A binder for this site on bacterial small ribosomal subunit protein uS17 faces a chemically mixed surface. Its strands and loops set arginines and lysines beside acidic side chains and small hydrophobic patches, so the binder has to cover nonpolar atoms without stranding charges away from water. Here the binder is an antibody Fv, with residues numbered sequentially along each chain. Every structure and outcome below is computed, and none is measured.

Target sequence: MTDKIRTVQGRVISDKMDKSFTIAIERKVKHPLLGKFIRRTTKLHVHDENNEARLGDWVEIKECRPVSKTKSWTLVRVVEKATIA

Starting design: VH: EVQLQESGPSLVKPSQTLSLTCSVTGDSNPRSIWSWIRKFPGNKLEYMGYILLPEYAIYHPSLKSRISITRDTSKNQHYLQLSSVTTEDTATYYCANYPAEYWGEGTLVTVSA VL: DIVLTQSPATLSVTPGDSVSLSCRASQSIRDSLHWYQQKSHESPRLLIKYAKTLLSGIPSRFSGSGSGTDFTLSINSVETEDFGMYFCQQQYSEPLTFGGGTKLEIK

This is the structural model for those sequences.
Amino acid sequence: MTDKIRTVQGRVISDKMDKSFTIAIERKVKHPLLGKFIRRTTKLHVHDENNEARLGDWVEIKECRPVSKTKSWTLVRVVEKATIA
Amino acid sequence: EVQLQESGPSLVKPSQTLSLTCSVTGDSNPRSIWSWIRKFPGNKLEYMGYILLPEYAIYHPSLKSRISITRDTSKNQHYLQLSSVTTEDTATYYCANYPAEYWGEGTLVTVSA
Amino acid sequence: DIVLTQSPATLSVTPGDSVSLSCRASQSIRDSLHWYQQKSHESPRLLIKYAKTLLSGIPSRFSGSGSGTDFTLSINSVETEDFGMYFCQQQYSEPLTFGGGTKLEIK
Repeated sequence: MTDKIRTVQGRVISDKMDKSFTIAIERKVKHPLLGKFIRRTTKLHVHDENNEARLGDWVEIKECRPVSKTKSWTLVRVVEKATIA
Repeated sequence: EVQLQESGPSLVKPSQTLSLTCSVTGDSNPRSIWSWIRKFPGNKLEYMGYILLPEYAIYHPSLKSRISITRDTSKNQHYLQLSSVTTEDTATYYCANYPAEYWGEGTLVTVSA
Repeated sequence: DIVLTQSPATLSVTPGDSVSLSCRASQSIRDSLHWYQQKSHESPRLLIKYAKTLLSGIPSRFSGSGSGTDFTLSINSVETEDFGMYFCQQQYSEPLTFGGGTKLEIK
């Protein structure tokens, strides 16, 4: 069975560390008791070997390893730089 | 064409909360980042802050304890609240995108007893 | 905080002159420097982003140069509509800051 690499997109909310940044990914999930959708934000630590991403950028990331206790995410590309055209 | 318009009171008493609204037309991108910038008497500009996500904004450190920037994407509006104002907060307040390419017309807010 | 020092504070010229406005940063900001024009009773207008990139609709007589700490806005053959205030703004690190401005006025 062949696993497919999936990517996710989100906003860079911290770029204070060398070769890494924090991304925020917003999702709508169904509230288990209320039955309506609520907003959830997941924060992930992402490896950025070349320091390509900056605060405010919209980026695409991928998982580096199979899901486990310690899993890694790495930058695929900067989708939209914070500068507005 | 993207257009921004500030609205709110032009006179606020000390210790009160200044509340301003920015209404946006011509841009429906939910990933747009929105800013508030003010210009003091004497032509000094201060970048007050900007909102990256509905639940995440970045603020100027000197304002962090009393500023709140929020947005309502369904109304295409974003908001500034500045609490505990003093006469030193008298300024023209602008809303803008990030980086600030499109600016509102600005609204003068005077803080006076 | 990154301080942007603009010089001169006031620049008096005759239309047709070519001018250069200086912005110096207190530390390297790479190319993360924007230039704004603000005329009397108007909102600021973005002229140049990232030191050198001219915005659409801005006349080609405007140009930007520099990187690191020293930046220059140049206006080739100033026109009467160009008089007003010019501000630089850095987008390299928080807090975002503006320079004190240069007033371009008619001689």

In the starting model, heavy Arg31, Ile33, Leu52 and Leu53 gather around target Arg11, and heavy Tyr56 rests on target Ile13. Heavy Tyr98, heavy Pro99 and light Tyr50 meet target Ala82 and Thr83. This design is the first baseline, the running best against which each round is compared.

Round 1 changes heavy Asn29 to Asp, heavy Arg31 to Tyr, heavy Tyr98 to Gln and light Tyr92 to Val. Predicted binding is reduced. In the baseline, heavy Arg31 makes a backbone hydrogen bond to target Arg11, lies against target Trp58 and forms a salt bridge with target Glu80. The variant cannot be placed reliably, so its contacts are unknown. Removing a cation while adding an acid near Glu80 may hurt, but any of the four replacements could contribute.

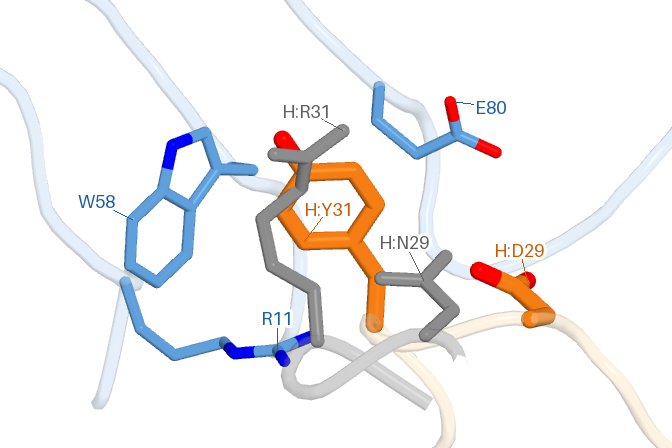
Heavy Arg31 to Tyr and heavy Asn29 to Asp, with old side chains in gray, new ones in orange, and target Arg11, Trp58 and Glu80 in blue. In every panel, a dashed line is a polar contact in that particular model; the text follows the consensus of the predictions, so the two can differ.

Round 2 shortens heavy Glu55 to Asp, and predicted binding is essentially unchanged. The glutamate only grazes target Arg39 and Thr41. The aspartate hydrogen-bonds to Thr41 but sits near the negative charge of target Glu26, so attraction and repulsion may cancel.

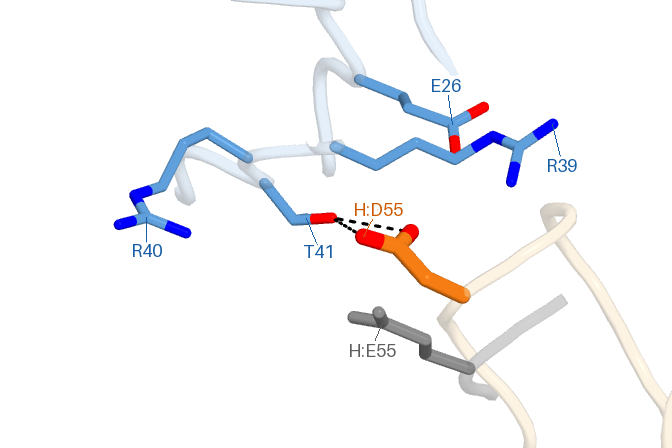
Heavy Glu55 to Asp, with target Glu26, Arg39 and Thr41.

Round 3 changes heavy Leu53 to Glu, which is predicted to be severely damaging. The leucine lies against target Arg11, whereas the variant has no dependable binding geometry. An acid might seem a natural partner for arginine, but arginine also has a hydrocarbon stem, and this position probably needs nonpolar contact.

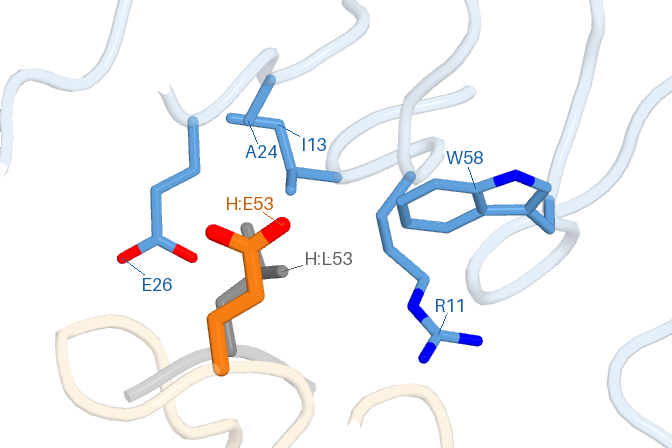
Heavy Leu53 to Glu, laid onto the earlier design's pose, with target Arg11, Ala24, Glu26 and Trp58.

Round 4 makes four heavy-chain replacements: Ser28 to Val, Asn29 to Ser, Leu52 to Pro and Pro99 to Leu. Together they are predicted to be tolerated, without benefit. Heavy Pro52 preserves the backbone hydrogen bond and packing with target Arg11, heavy Leu99 still meets target Thr83, and heavy position 28 stays out of steady contact. Heavy Ser29 gains a hydrogen bond to target Glu80 and heavy Leu53 reaches target Ala24 and Glu26, yet these additions bring no net gain.

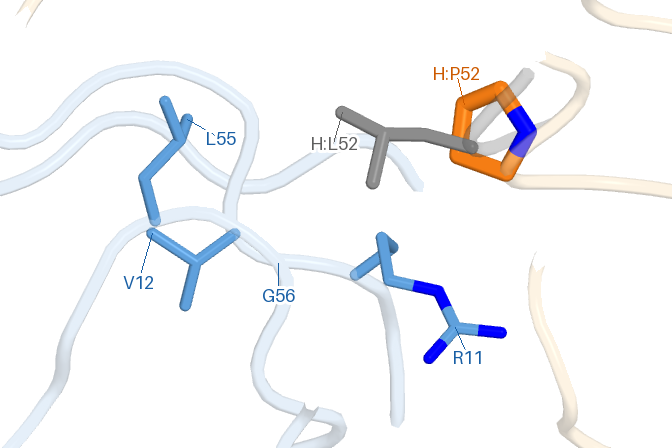
Heavy Leu52 to Pro, with target Arg11, Val12, Leu55 and Gly56.

Round 5 changes heavy Pro99 to Ala, leaving predicted binding about the same. Alanine touches target Thr83 as proline does, and light Tyr50 loses its contact with that threonine at no evident cost. The proline ring seems dispensable here.

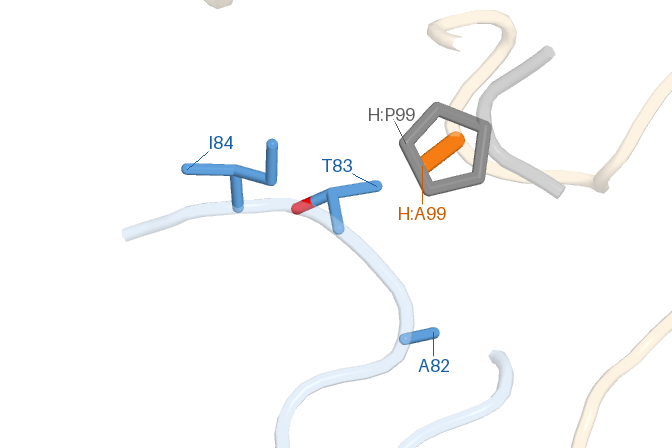
Heavy Pro99 to Ala, with target Ala82, Thr83 and Ile84.

Round 6 changes heavy Tyr56 to Arg and is predicted to destabilize the complex greatly. The tyrosine covers target Ile13, while the variant yields no trustworthy pose. A flexible cation is probably a poor cover for this hydrophobic spot, especially with target Lys43 nearby.

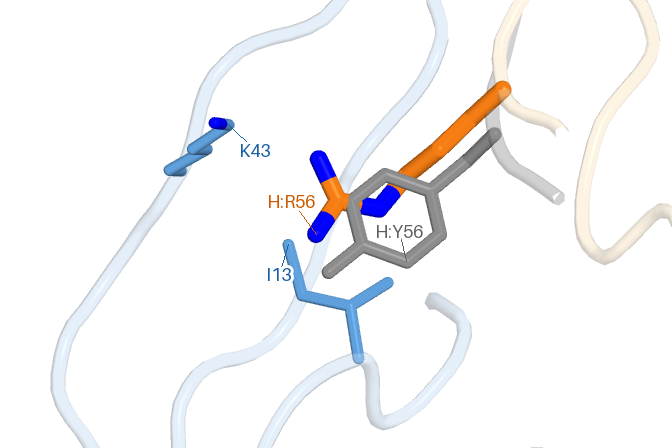
Heavy Tyr56 to Arg, with target Ile13 and Lys43.

Round 7 changes heavy Tyr98 to Phe. The variant is predicted to bind better and becomes the baseline. Without its hydroxyl, the ring trades contact with target Ala82 for target Leu55, plausibly a good match for a wholly nonpolar side chain. Elsewhere, heavy Leu53, Pro54 and Glu55 gain packing against target Ala24, Glu26 and Arg39 respectively, while light Tyr50 leaves target Thr83. Part of the benefit may therefore come from the whole interface settling differently.

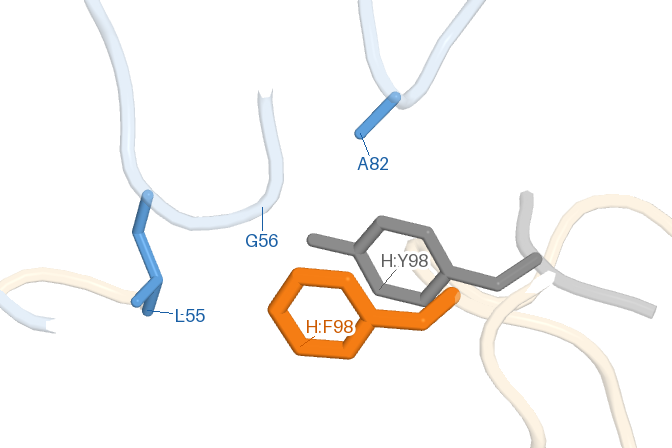
Heavy Tyr98 to Phe, with target Leu55, Gly56 and Ala82.

Round 8 combines heavy Asn29 to Ser, heavy Tyr50 to Leu, heavy Glu55 to Ser and light Tyr92 to Arg. Predicted binding is improved, and all four are carried forward. Where heavy Glu55 leans on target Arg39, the serine hydrogen-bonds to target Glu26 and Thr41. Light Tyr92 only brushes target Lys16 in the baseline, whereas the arginine packs against it and bonds to the backbone of target Asp15. Heavy position 29 loses a hydrogen bond to target Glu80, and heavy position 50 loses a faint contact with target Leu55. The new polar contacts plausibly outweigh such losses, although no single replacement can be credited.

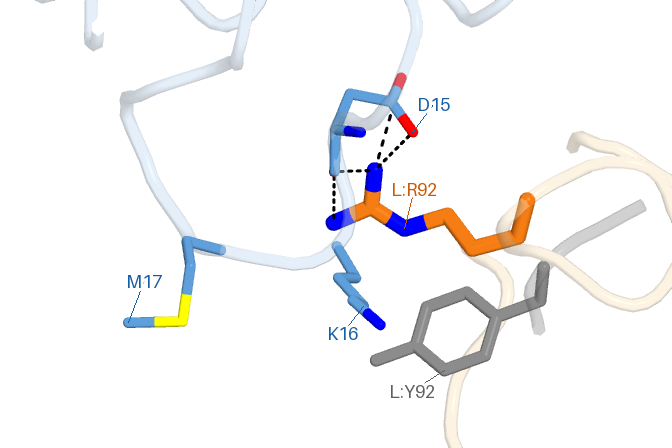
Light Tyr92 to Arg, with target Asp15, Lys16 and Met17.

Round 9 changes light Ser32 to Asp, with predicted binding unchanged. A glancing contact with target Arg54 becomes a salt bridge, but the acid also approaches target Asp15. As in round 2, a neighboring like charge may offset the gain.

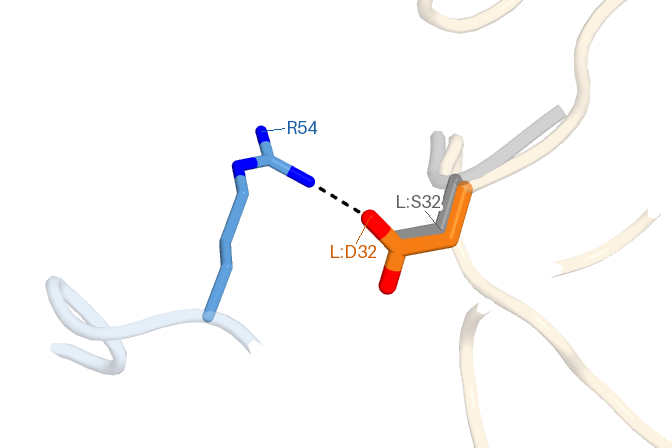
Light Ser32 to Asp, with target Arg54.

Round 10 changes light Gln91 to Ser, which is predicted to be tolerated but no better. Both side chains merely skim target Leu55, so little seems to be at stake. Light Lys49 gains packing with target Thr83 while heavy Leu52 loses packing with target Arg11.

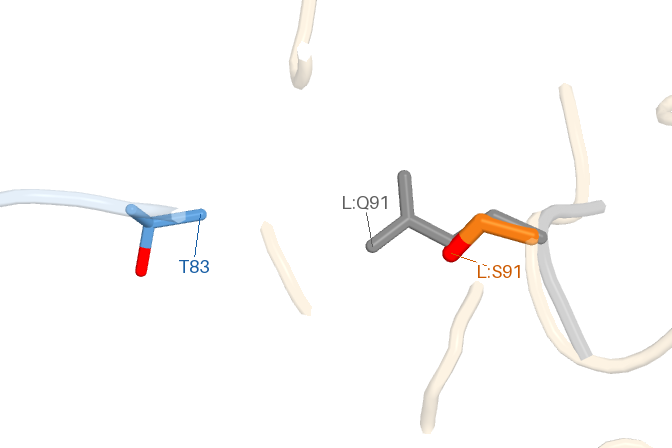
Light Gln91 to Ser, with target Thr83.

Round 11 brings together heavy Leu52 to Pro, heavy Ser55 to Glu, heavy Pro99 to Leu and light Lys52 to Ser. The variant underperforms the baseline in silico. Heavy Glu55 gives up the serine's hydrogen bonds and puts negative charge beside target Glu26, a likely liability. However, heavy position 52 also loses target Ile13 and heavy position 99 loses target Ala82, so the cost may be shared. Light position 52 has no stable contact either way.

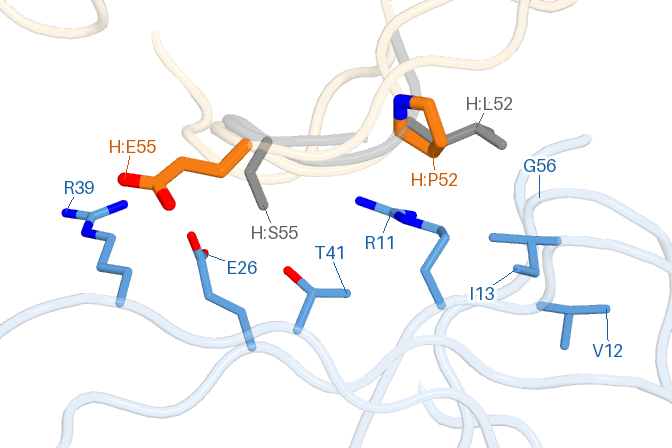
Heavy Leu52 to Pro and heavy Ser55 to Glu, with target Arg11, Ile13, Glu26, Arg39 and Thr41.

Round 12 changes heavy Pro54 to Leu, and predicted binding holds level. Proline lightly touches target Glu26 and Arg39, whereas leucine makes a backbone hydrogen bond to the first and rests against the second. Heavy Tyr56 reaches target Thr41, but heavy Ser55 loses its bond to that residue, perhaps evening the exchange.

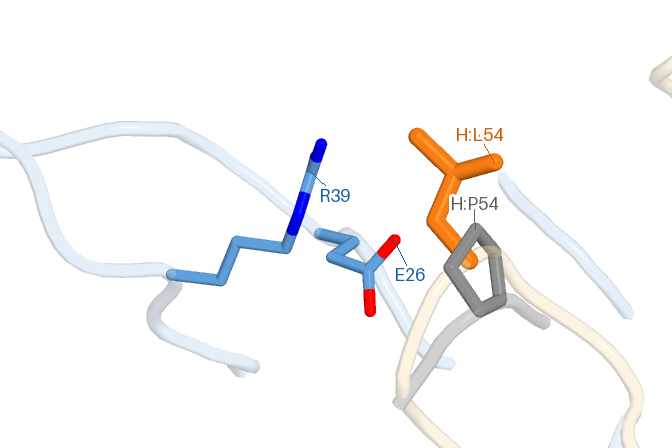
Heavy Pro54 to Leu, with target Glu26 and Arg39.

Round 13 changes heavy Ala100 to Gly and is predicted to be neutral. Neither residue holds a contact with the target, and the separation of heavy Pro99 from target Ala82 carries no apparent penalty.

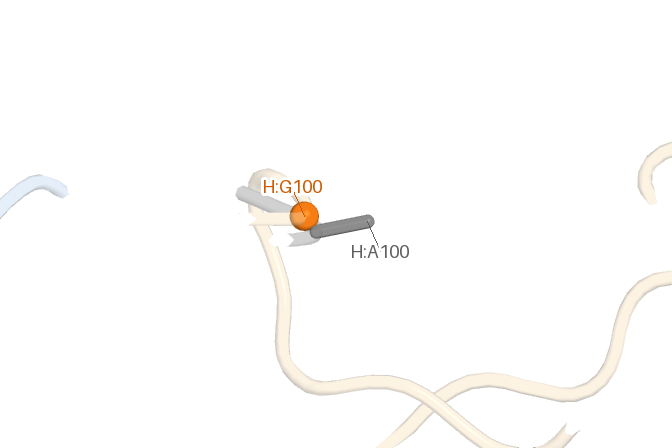
Heavy Ala100 to Gly, with no target residue close enough to be drawn.

Round 14 changes heavy Pro54 to Gly, heavy Phe98 to Val, light Asp31 to Glu and light Gln91 to Asn. Predicted binding is sharply reduced. Heavy Phe98 spans target Leu55 and Ala82, and the shorter valine holds neither. Light Glu31 keeps the salt bridge to target Arg54, and the other two positions remain marginal. The missing ring is the most obvious suspect, but it is not tested alone, and heavy Ser55 also loses its bond to target Thr41.

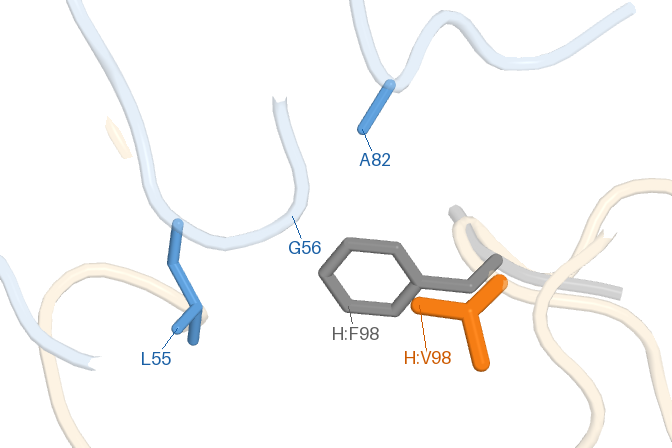
Heavy Phe98 to Val, with target Leu55, Gly56 and Ala82.

Round 15 changes light Ser93 to Val, which leaves predicted binding unchanged. Both residues lie against target Lys16, suggesting that this contact does not need the hydroxyl.

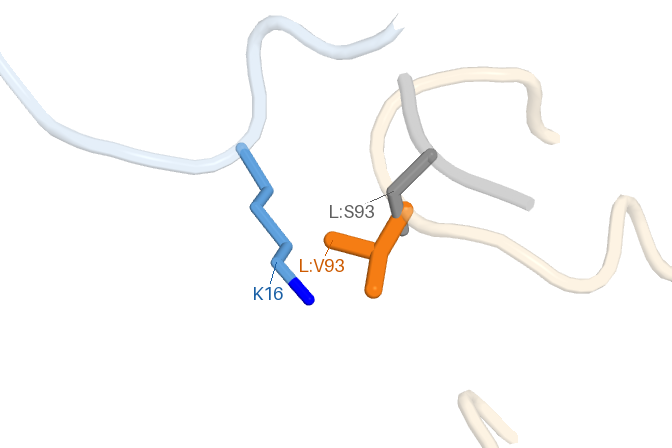
Light Ser93 to Val, with target Lys16.

Round 16 changes light Tyr50 to Leu. This is predicted to stabilize the complex, and it joins the baseline. Leucine keeps the contacts with target Arg54 and Thr83 and adds target Ala85. Light Ser32, Gln91 and Glu94 gain hydrogen bonds to target Arg54, Thr83 and Ser14 respectively, although some packing with target Ala82 and Lys16 is lost. The smaller side chain may let the light chain seat more closely.

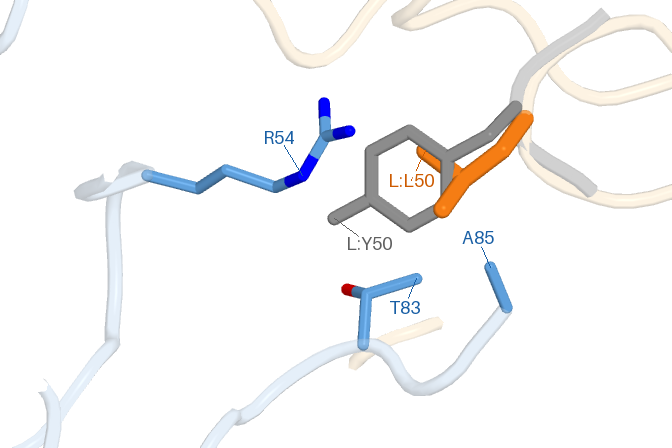
Light Tyr50 to Leu, with target Arg54, Thr83 and Ala85.

Round 17 combines heavy Ile33 to Ser, heavy Ser55 to His, heavy Ile58 to Asp and light Arg92 to Tyr. The variant is predicted to bind far worse. Heavy Ile33 packs against target Arg11 and Gly56, while serine scarcely reaches Arg11. Heavy His55 still bonds to target Glu26 but exchanges target Thr41 for Arg39, and heavy Asp58 places a charge at the edge of target Ile13. Light Tyr92 shifts to target Lys16, giving up the arginine's salt bridge with target Asp15. Lost nonpolar cover and lost charge pairing probably both matter, but their shares cannot be separated.

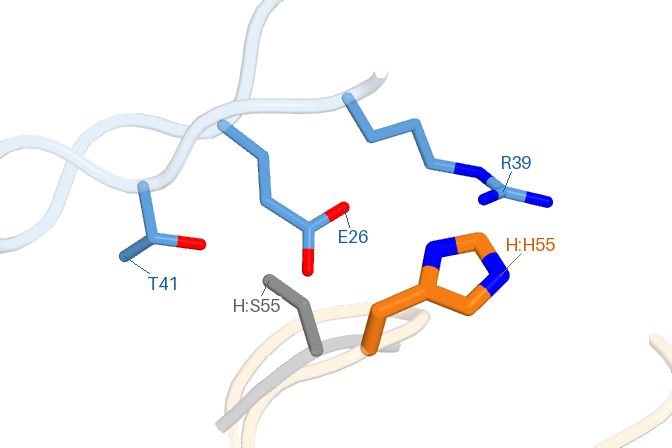
Heavy Ser55 to His, with target Glu26, Arg39 and Thr41.

Round 18 changes heavy Pro99 to Leu alone, which is predicted to be damaging. Both residues touch target Thr83, but light Leu50 loses target Ala85, light Gln91 loses its bond to Thr83, and light Lys49 moves its hydrogen bond from the backbone of target Ile84 to that of Thr83. Since this leucine is tolerated within the round 4 combination, its bulk may matter mainly once the light chain sits close to the target's tail.

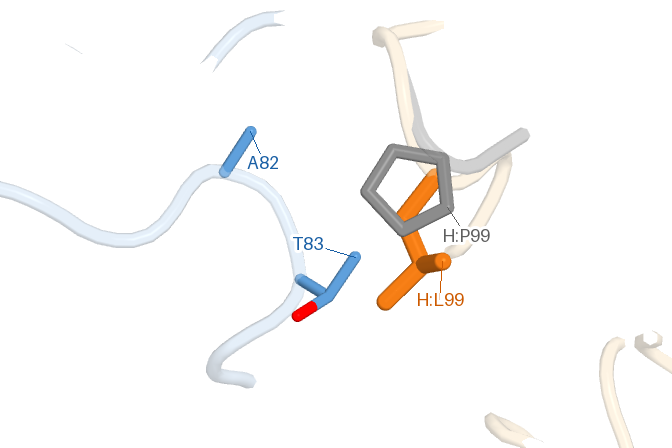
Heavy Pro99 to Leu, with target Ala82 and Thr83.

The best design is the one from round 16. It differs from the start by heavy Asn29 to Ser, heavy Tyr50 to Leu, heavy Glu55 to Ser, heavy Tyr98 to Phe, light Tyr50 to Leu and light Tyr92 to Arg. It far outperforms the start in silico, and its interface is modelled with confidence.

Final design: VH: EVQLQESGPSLVKPSQTLSLTCSVTGDSSPRSIWSWIRKFPGNKLEYMGLILLPSYAIYHPSLKSRISITRDTSKNQHYLQLSSVTTEDTATYYCANFPAEYWGEGTLVTVSA VL: DIVLTQSPATLSVTPGDSVSLSCRASQSIRDSLHWYQQKSHESPRLLIKLAKTLLSGIPSRFSGSGSGTDFTLSINSVETEDFGMYFCQQQRSEPLTFGGGTKLEIK

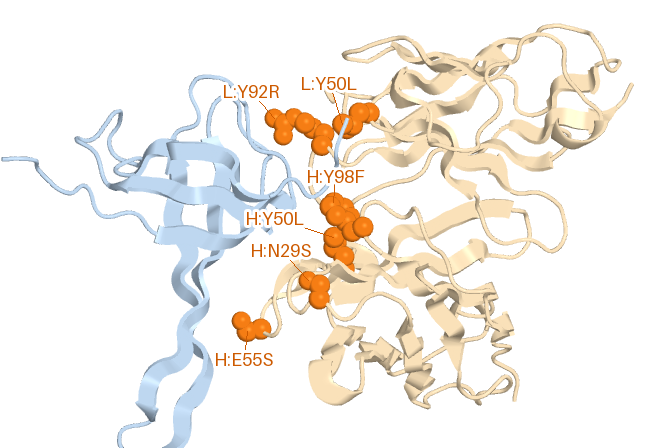
The whole final complex, with the target in pale blue, the binder in pale orange and the side chains that differ from the start as orange spheres.

The predictions favor a largely nonpolar center, with aliphatic side chains at heavy 33, 52 and 53 around target Arg11 and an aromatic ring at heavy 56 over target Ile13. Single replacements support phenylalanine at heavy 98, against target Leu55 and Ala82, and leucine at light 50, against target Arg54, Thr83 and Ala85. Around that center, the favored design has arginine at heavy 31 for target Glu80, a small neutral hydrogen-bonding residue at heavy 55 for target Glu26 and Thr41, and arginine at light 92 for target Asp15, though these preferences rest on combined replacements. The predictions argue against charged residues like those tried at heavy 53 and 56, against leucine at heavy 99 in the final setting and, less directly, against shrinking heavy 33 or 98. They show no reward for an acid that gains a polar contact while landing beside one of the target's own acids.